User: The target is a Bet v I/Major latex protein domain-containing protein from fabids.

Target sequence: MAVLTFTDESTSIVQAERLFKSLILDAHNLIPKLLPQAIKKVELVQGNGGPGSIQEITIVEGDSIKHLKHRIDALDKENLAYSYTVIEGDSVLEKVDSVSHEIKFEATAEGGSKTKNISKYQPKEGIEIKEEDFKAAREEASAILKVVEAYLVANPEAYA

Starting minibinder: SEEEKEFKRFFDIVVRLLGYPSDEPAEVHAVAFYDMMREKAEKLGVSKDLMVKLFRENRDKLKPKFAKALEKLIEQ

Co-folded model of the target and the binder:
């Protein structure tokens, strides 16, 4: 067994529920709106958004259009937790049999939030993977969070 | 230095992602960009002057509203 696991944590002055509503529940509307030159579309192609549902993400890479598919594994509105598995994506799944992510948002005593993201990569048989292989993807994910945070700060009524 | 090269790579990644035309809030993108660059510079131990230099070298390539909003944040 050689699963590579990353844990990423961040804090924000924005409330946990607002981040969950925007980044998780309303991502299909918000993310293409905020990042249209990178993310063209987020669409449920199977299911109603609960566990077992499949999202397709249409992304732009240079002059190319690429597609990813995520299977939603858990959606917990009470605990502000969400998990999914990447089930299609040529570049993402080149070296791994699976990639999964678990995301949880928690309120802090200061009135903001803490976000914890656990990512698990299971390498294909005989394939070596390194942290550097996923660095750009983690940086891009961090950038999306920052843009949404800035949006929510600038629009205090959004997802209130 | 190697830290400065890493900062330049990070700058290029984020500017590509956030170089969005101005119909939506360029200030939102500029704030996000600035916060990320400041945090990365601190982590790498790179001078804030490098961010300013890279901004000025790339200013004419940036979308006008984004560049104006970012310049305002840099000059605070």
């Amino acid at each position: 067994m050689a699963v590579l696991t990353f844990t990423d944590e961040s804090t924000s002055i924005v409330q946990a529920e607002r981040l969950f509503k925007s980044l998780i529940l309303d991502a299909h509307n918000l993310i293409p709106k905020l990042l249209p030159q990178a993310i063209k579309k987020v669409e449920l192609v199977q299911g109603n958004g609960g566990p077992g549902s499949i999202q397709e993400i249409t992304i732009v890479e240079g002059d190319s259009i690429k597609h990813l598919k995520h299977r939603i594994d858990a959606l917990d509105k009470e605990n502000l937790a969400y998990s999914y598995t990447v089930i299609e994506g040529d570049s993402v799944l080149e070296k791994v049999d699976s990639v999964s992510h678990e995301i949880k948002f928690e309120a802090t005593a200061e009135g903001g939030s803490k976000t914890k993201n656990i990512s698990k990569y299971q390498p294909k048989e005989g394939i070596e993977i390194k942290e550097e292989d996923f660095k750009a993807a983690r940086e891009e994910a961090s950038a999306i969070l920052k843009v949404v945070e800035a949006y929510l700060v600038a629009n205090p009524e959004a997802y209130a | 230095s190697e830290e400065e090269k890493e900062f330049k790579r990070f700058f290029d990644i984020v500017v590509r992602l956030l170089g969005y035309p101005s119909d939506e809030p360029a200030e939102v993108h500029a704030v996000a960009f600035y916060d990320m660059m400041r945090e990365k510079a601190e982590k790498l131990g790179v001078s804030k002057d490098l961010m300013v230099k890279l901004f000025r070298e790339n200013r004419d390539k940036l979308k006008p509203k984004f560049a104006k909003a970012l310049e305002k944040l840099i000059e605070q």

All structures and outcomes here are predictions, with no measurements behind them.

Binder H29 hydrogen-bonds to the backbone of target L34, while binder R16, G19 and E24 only graze the target. How does R16Y/G19N/E24N/H29M rate for binding?

Model: Very harmful, by prediction. Y16 and N24 hydrogen-bond to the target backbone at V60 and K33, and M29 meets target V147. Losing the histidine's bond may hurt, but no mutation is isolated.

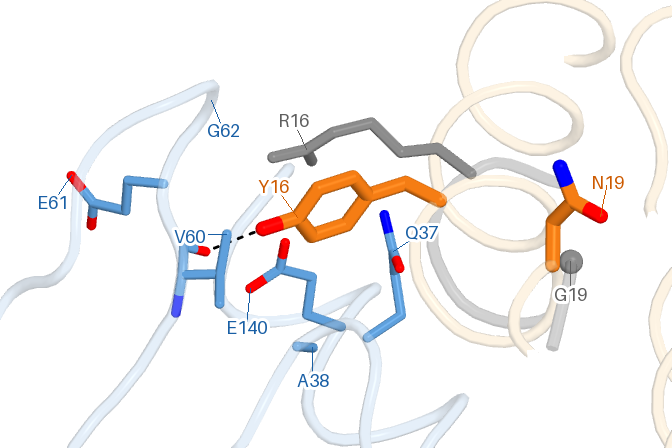
R16Y/G19N near target Q37, A38 and V60, with old side chains gray, new ones orange and target residues blue. Each close-up shows one of several predicted models, with close polar atoms joined by dashes; a bond that most other predictions lack is treated as absent in the text.

User: Binder L17's backbone bonds to target Q37, L18 rests on target V147, and binder R16 and G19 are peripheral. What is the net effect of R16S/L17A/L18A/G19M?

Model: A large predicted loss. The binder sits differently, with A17 on target V147 and A18 out of steady contact. The leucines probably provide bulk that holds the first helix in place.

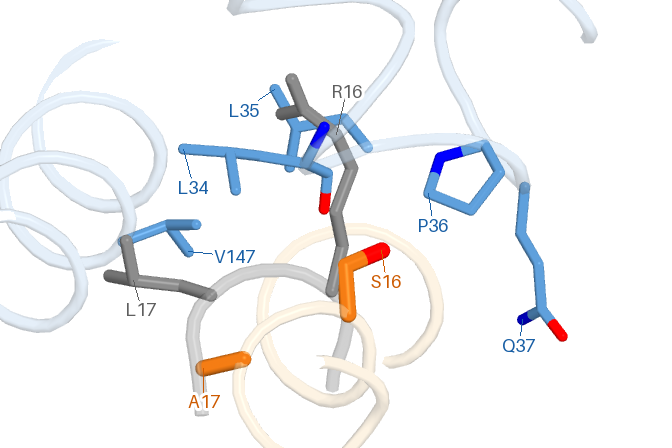
L17A/R16S near target L35 and V147, with the old binder overlaid on the new pose.

User: Binder A32 lies against target K146 and V147. Is changing it along with those leucines and G19, as L17V/L18I/G19A/A32G, bad news?

Model: Yes, predicted binding is weaker. V17 and I18 both reach target A143, but G32 makes little contact. Glycine may cost both packing and helix stability.

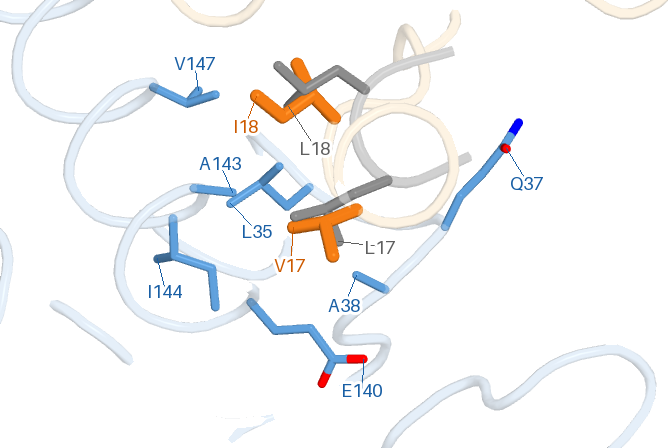
L17V/L18I near target E140, A143 and V147.

User: Binder V28 touches target A150 and Y151, with binder L18, E24 and A32 as before. Categorise L18G/E24T/V28M/A32L.

Model: Affinity-neutral, as modelled. The binder shifts and G18 loses contact, while T24 and M28 meet target A150 and L32 meets target K146. The gains may offset the losses.

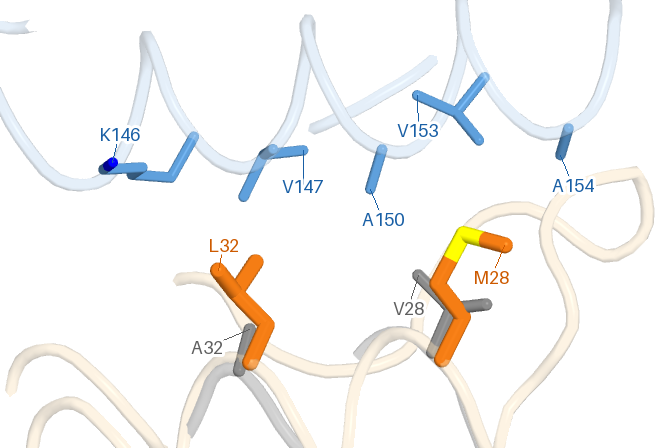
V28M/A32L near target K146, A150 and A154, with the old binder overlaid on the new pose.

User: Binder F10 leans on target E139, and I13 skims target E139 and E140. Rate F10L/I13L.

Model: Predicted to be beneficial, making this the best design so far. L10 keeps target E139, while L13 settles against target A136, E139 and E140. Leucine's shape may better fit the alanine and the glutamates' nonpolar stems.

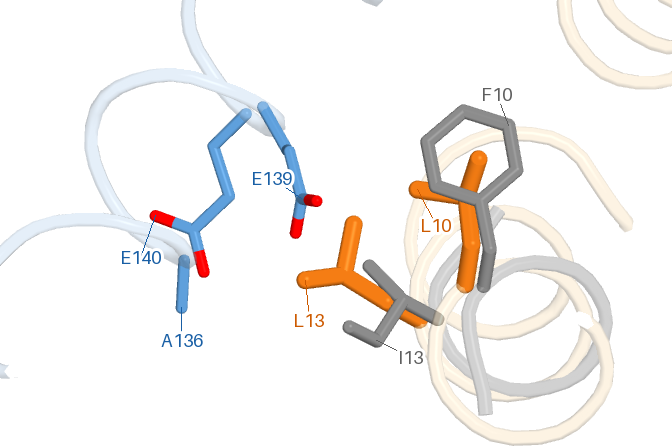
F10L/I13L near target A136, E139 and E140.

User: In that design, L17, L18 and Y20 touch target E140, V147 and Q37 respectively, and binder P25 has no lasting contact. What is the net effect of adding L17V/L18I/Y20N/P25Y?

Model: A predicted gain, so this becomes the best design so far. Y25 spans target K33, L34 and Y151, V17 and I18 add target A143, and binder H29 now hydrogen-bonds to target Q37. L17V/L18I also appears in a losing variant, so the new aromatic contact is a plausible, though unisolated, cause.

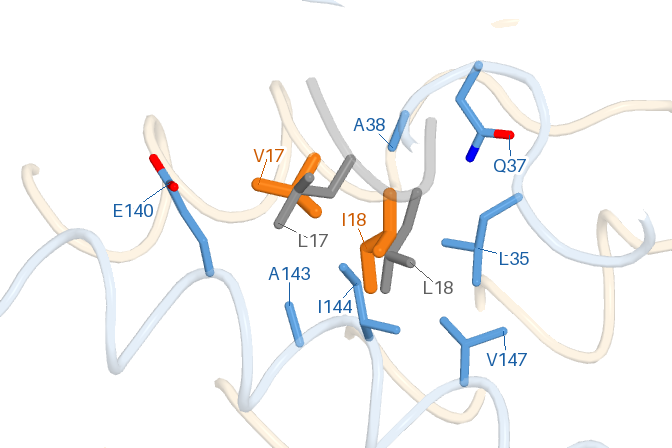
L17V/L18I beside target E140, A143 and V147.

User: Binder M36 now lies on target S142, A143 and K146, while binder D60 has no steady partner. Is M36E/D60K bad news?

Model: Neither good nor bad, by prediction. E36 hydrogen-bonds to target S142, perhaps compensating for lost packing on target A143.

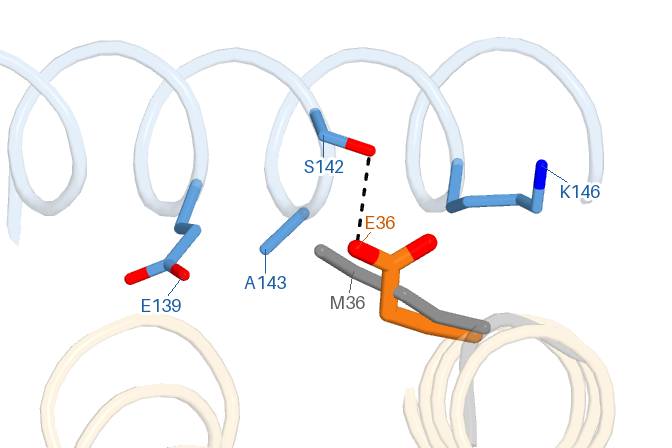
M36E near target S142, A143 and K146.

User: Binder V28 covers target V147, A150 and Y151, and H29 contacts target L35, V147 and Q37. Categorise V28I/H29F.

Model: Computed as affinity-neutral. I28 reaches target A154, and F29 nestles against target L34, L35 and V147. Nonpolar contact seems to replace the lost hydrogen bond.

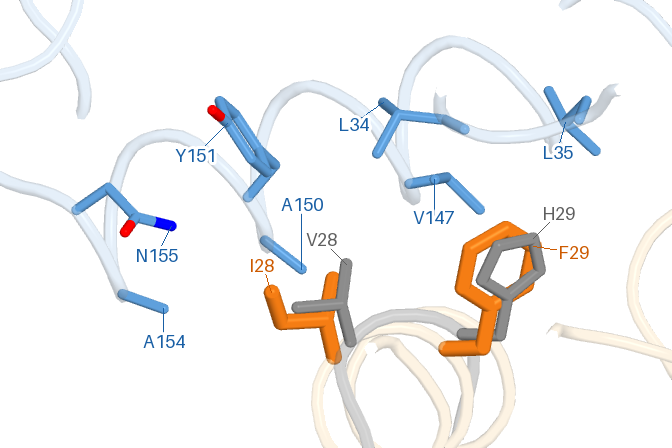
V28I/H29F near target L34, L35 and Y151.

User: Binder V14 grazes target A143, and Y25 spans target K33, L34 and Y151, with binder H29 and M36 as described. Rate V14Y/Y25Q/H29Q/M36W.

Model: Expected to be very harmful. Y14 gains hydrogen bonds to the target backbone, but Q25 keeps only target L34 and W36 hardly engages. Lost packing probably outweighs the new bonds.

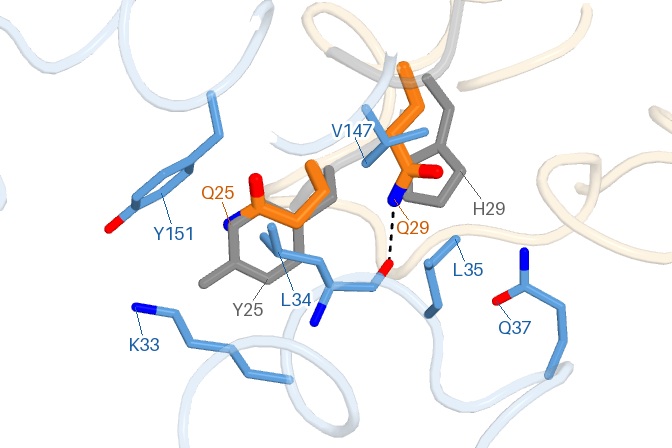
Y25Q/H29Q near target K33, L34 and Y151.

User: Binder E6 forms a salt bridge with target K135, close to like-charged target E139, and A32 sits on target K146 and V147. What is the net effect of E6Y/A32E?

Model: A large computed loss. Y6 touches target K135 without pairing charges, and binder R9 loses its bridge to target E139. E32 puts a charge against nonpolar target V147 and A150, which is probably costly, though either mutation could be responsible.

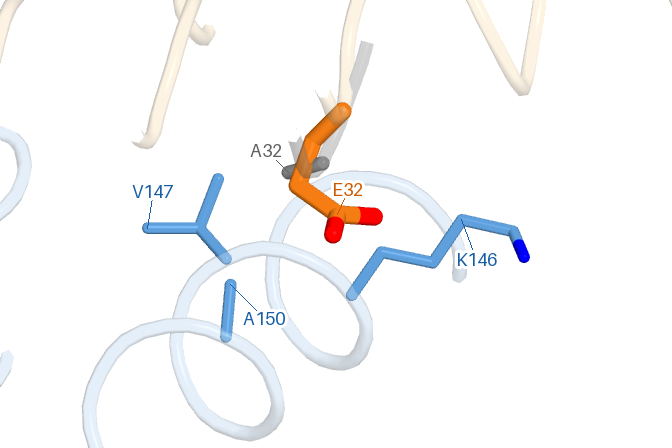
A32E near target K146, V147 and A150.

User: Binder E6 and E39 pair with target K135 and K146. Is E6D/E39Q bad news?

Model: No, predicted binding is about the same. D6 keeps its salt bridge. Q39 cannot, but binder D35 pairs with target K146 instead, apparently covering the loss.

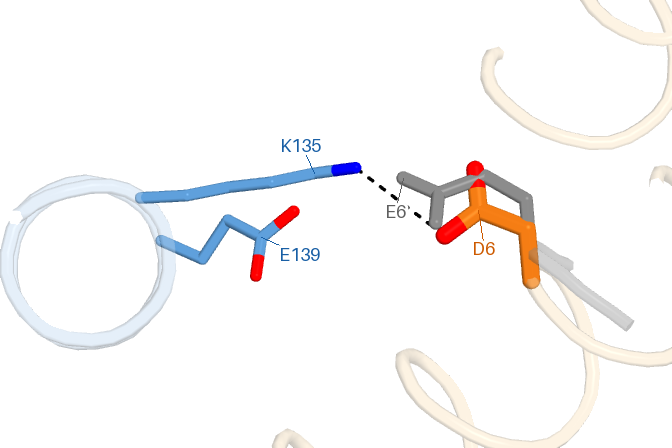
E6D near target K135 and E139.

User: Binder M36 touches target S142, A143 and K146, while binder K43, K53 and K68 lack stable contacts. Categorise M36I/K43E/K53R/K68E.

Model: Affinity-neutral in the predictions. I36 retains target A143 and K146 and the others remain uninvolved, so the interface probably changes little.

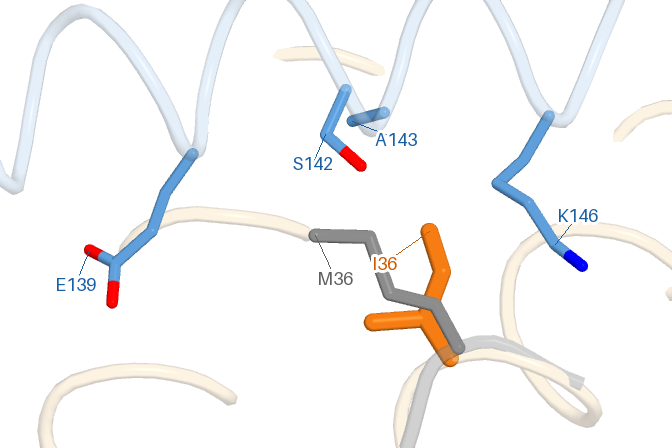
M36I near target A143 and K146.

User: Binder L13 covers target A136, E139 and E140, and Y25 covers target K33, L34 and Y151. Rate L13K/Y25I.

Model: Very harmful, as modelled. K13 loses target E140 and forms no salt bridge despite the nearby acids, while I25 holds only target L34. Thinner packing at both sites is the likely cost.

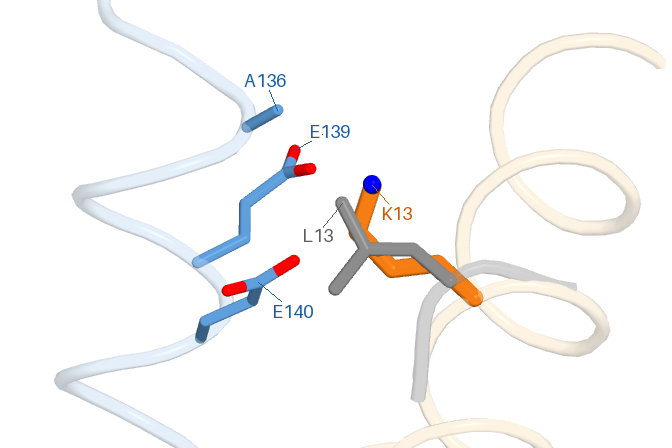
L13K near target A136, E139 and E140.

User: Binder V17 touches target E140 and A143, with binder E6, Y25 and V28 as before. What is the net effect of E6M/V17M/Y25D/V28A?

Model: A predicted loss. M17 adds target A38 and I144, and D25 pairs with target K33. That seems insufficient to repay losing the aromatic ring, the salt bridge at position 6 and some packing at position 28.

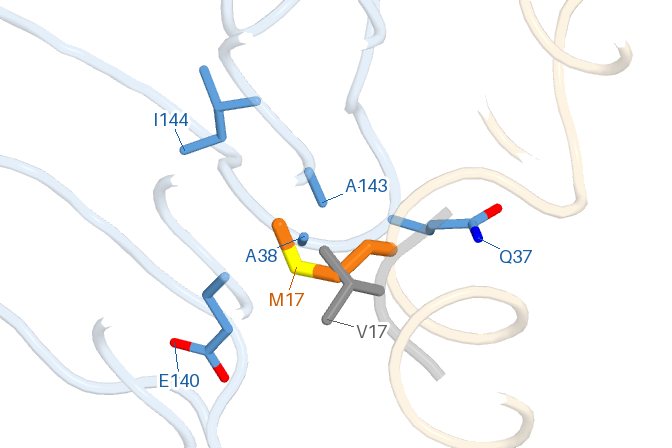
V17M near target A38, E140 and I144.

User: Binder Y25 and H29 together contact target K33, L34, L35, Q37, V147 and Y151. Is Y25I/H29V bad news?

Model: Yes, binding is expected to weaken. I25 touches only target L34, and V29 only target V147. These smaller, branched side chains probably cannot span the patch.

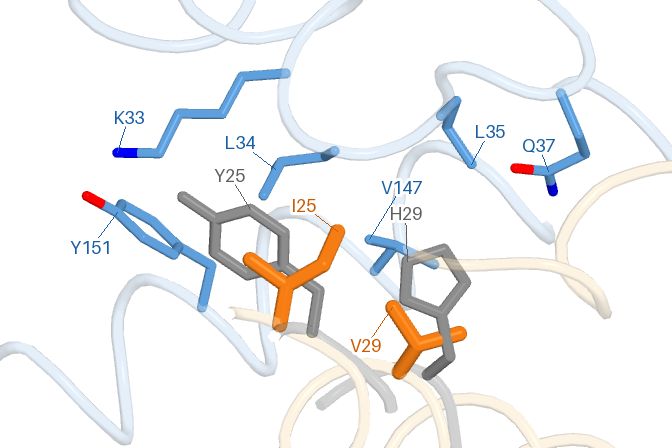
Y25I/H29V near target L34, V147 and Y151.

User: Binder V14 skims target A143 and V31 touches target A150, with binder V17 and M36 as described. Categorise V14L/V17L/V31T/M36I.

Model: Affinity-neutral, by prediction. L14 stays marginal, while L17, T31 and I36 keep target E140, A150 and K146 respectively. A few contacts disappear, but these modest swaps apparently preserve enough of the fit.

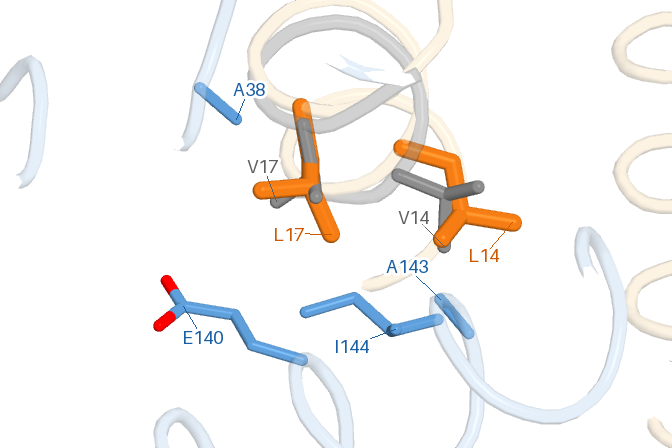
V14L/V17L near target E140 and A143.

User: Which design is best overall, and what does this target want?

Model: The best carries F10L/I13L/L17V/L18I/Y20N/P25Y and is predicted to bind far better than the start.

Final sequence: SEEEKEFKRLFDLVVRVIGNPSDEYAEVHAVAFYDMMREKAEKLGVSKDLMVKLFRENRDKLKPKFAKALEKLIEQ

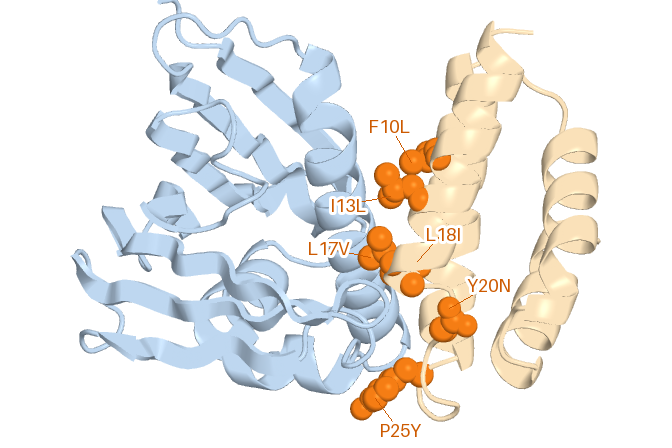
The final complex, with the target pale blue, the binder pale orange and side chains that differ from the start as orange spheres.

The predictions favor nonpolar packing along the target helix from A136 to Y151: leucines at binder positions 10 and 13, medium aliphatic side chains at 17, 18 and 28, and alanine at 32. They also favor tyrosine at binder position 25, linking target K33 and L34 to target Y151, and acidic side chains near target K135 and K146. Binder position 29 accepts histidine or phenylalanine, and 36 accepts methionine, isoleucine or glutamate.

They disfavor smaller, nonaromatic replacements for binder Y25, lysine at 13, glycine or glutamate at 32, and trimming both 17 and 18 to alanine. Because every variant combines mutations, these preferences are inferences, but new polar bonds repeatedly fail to rescue variants that give up substantial packing.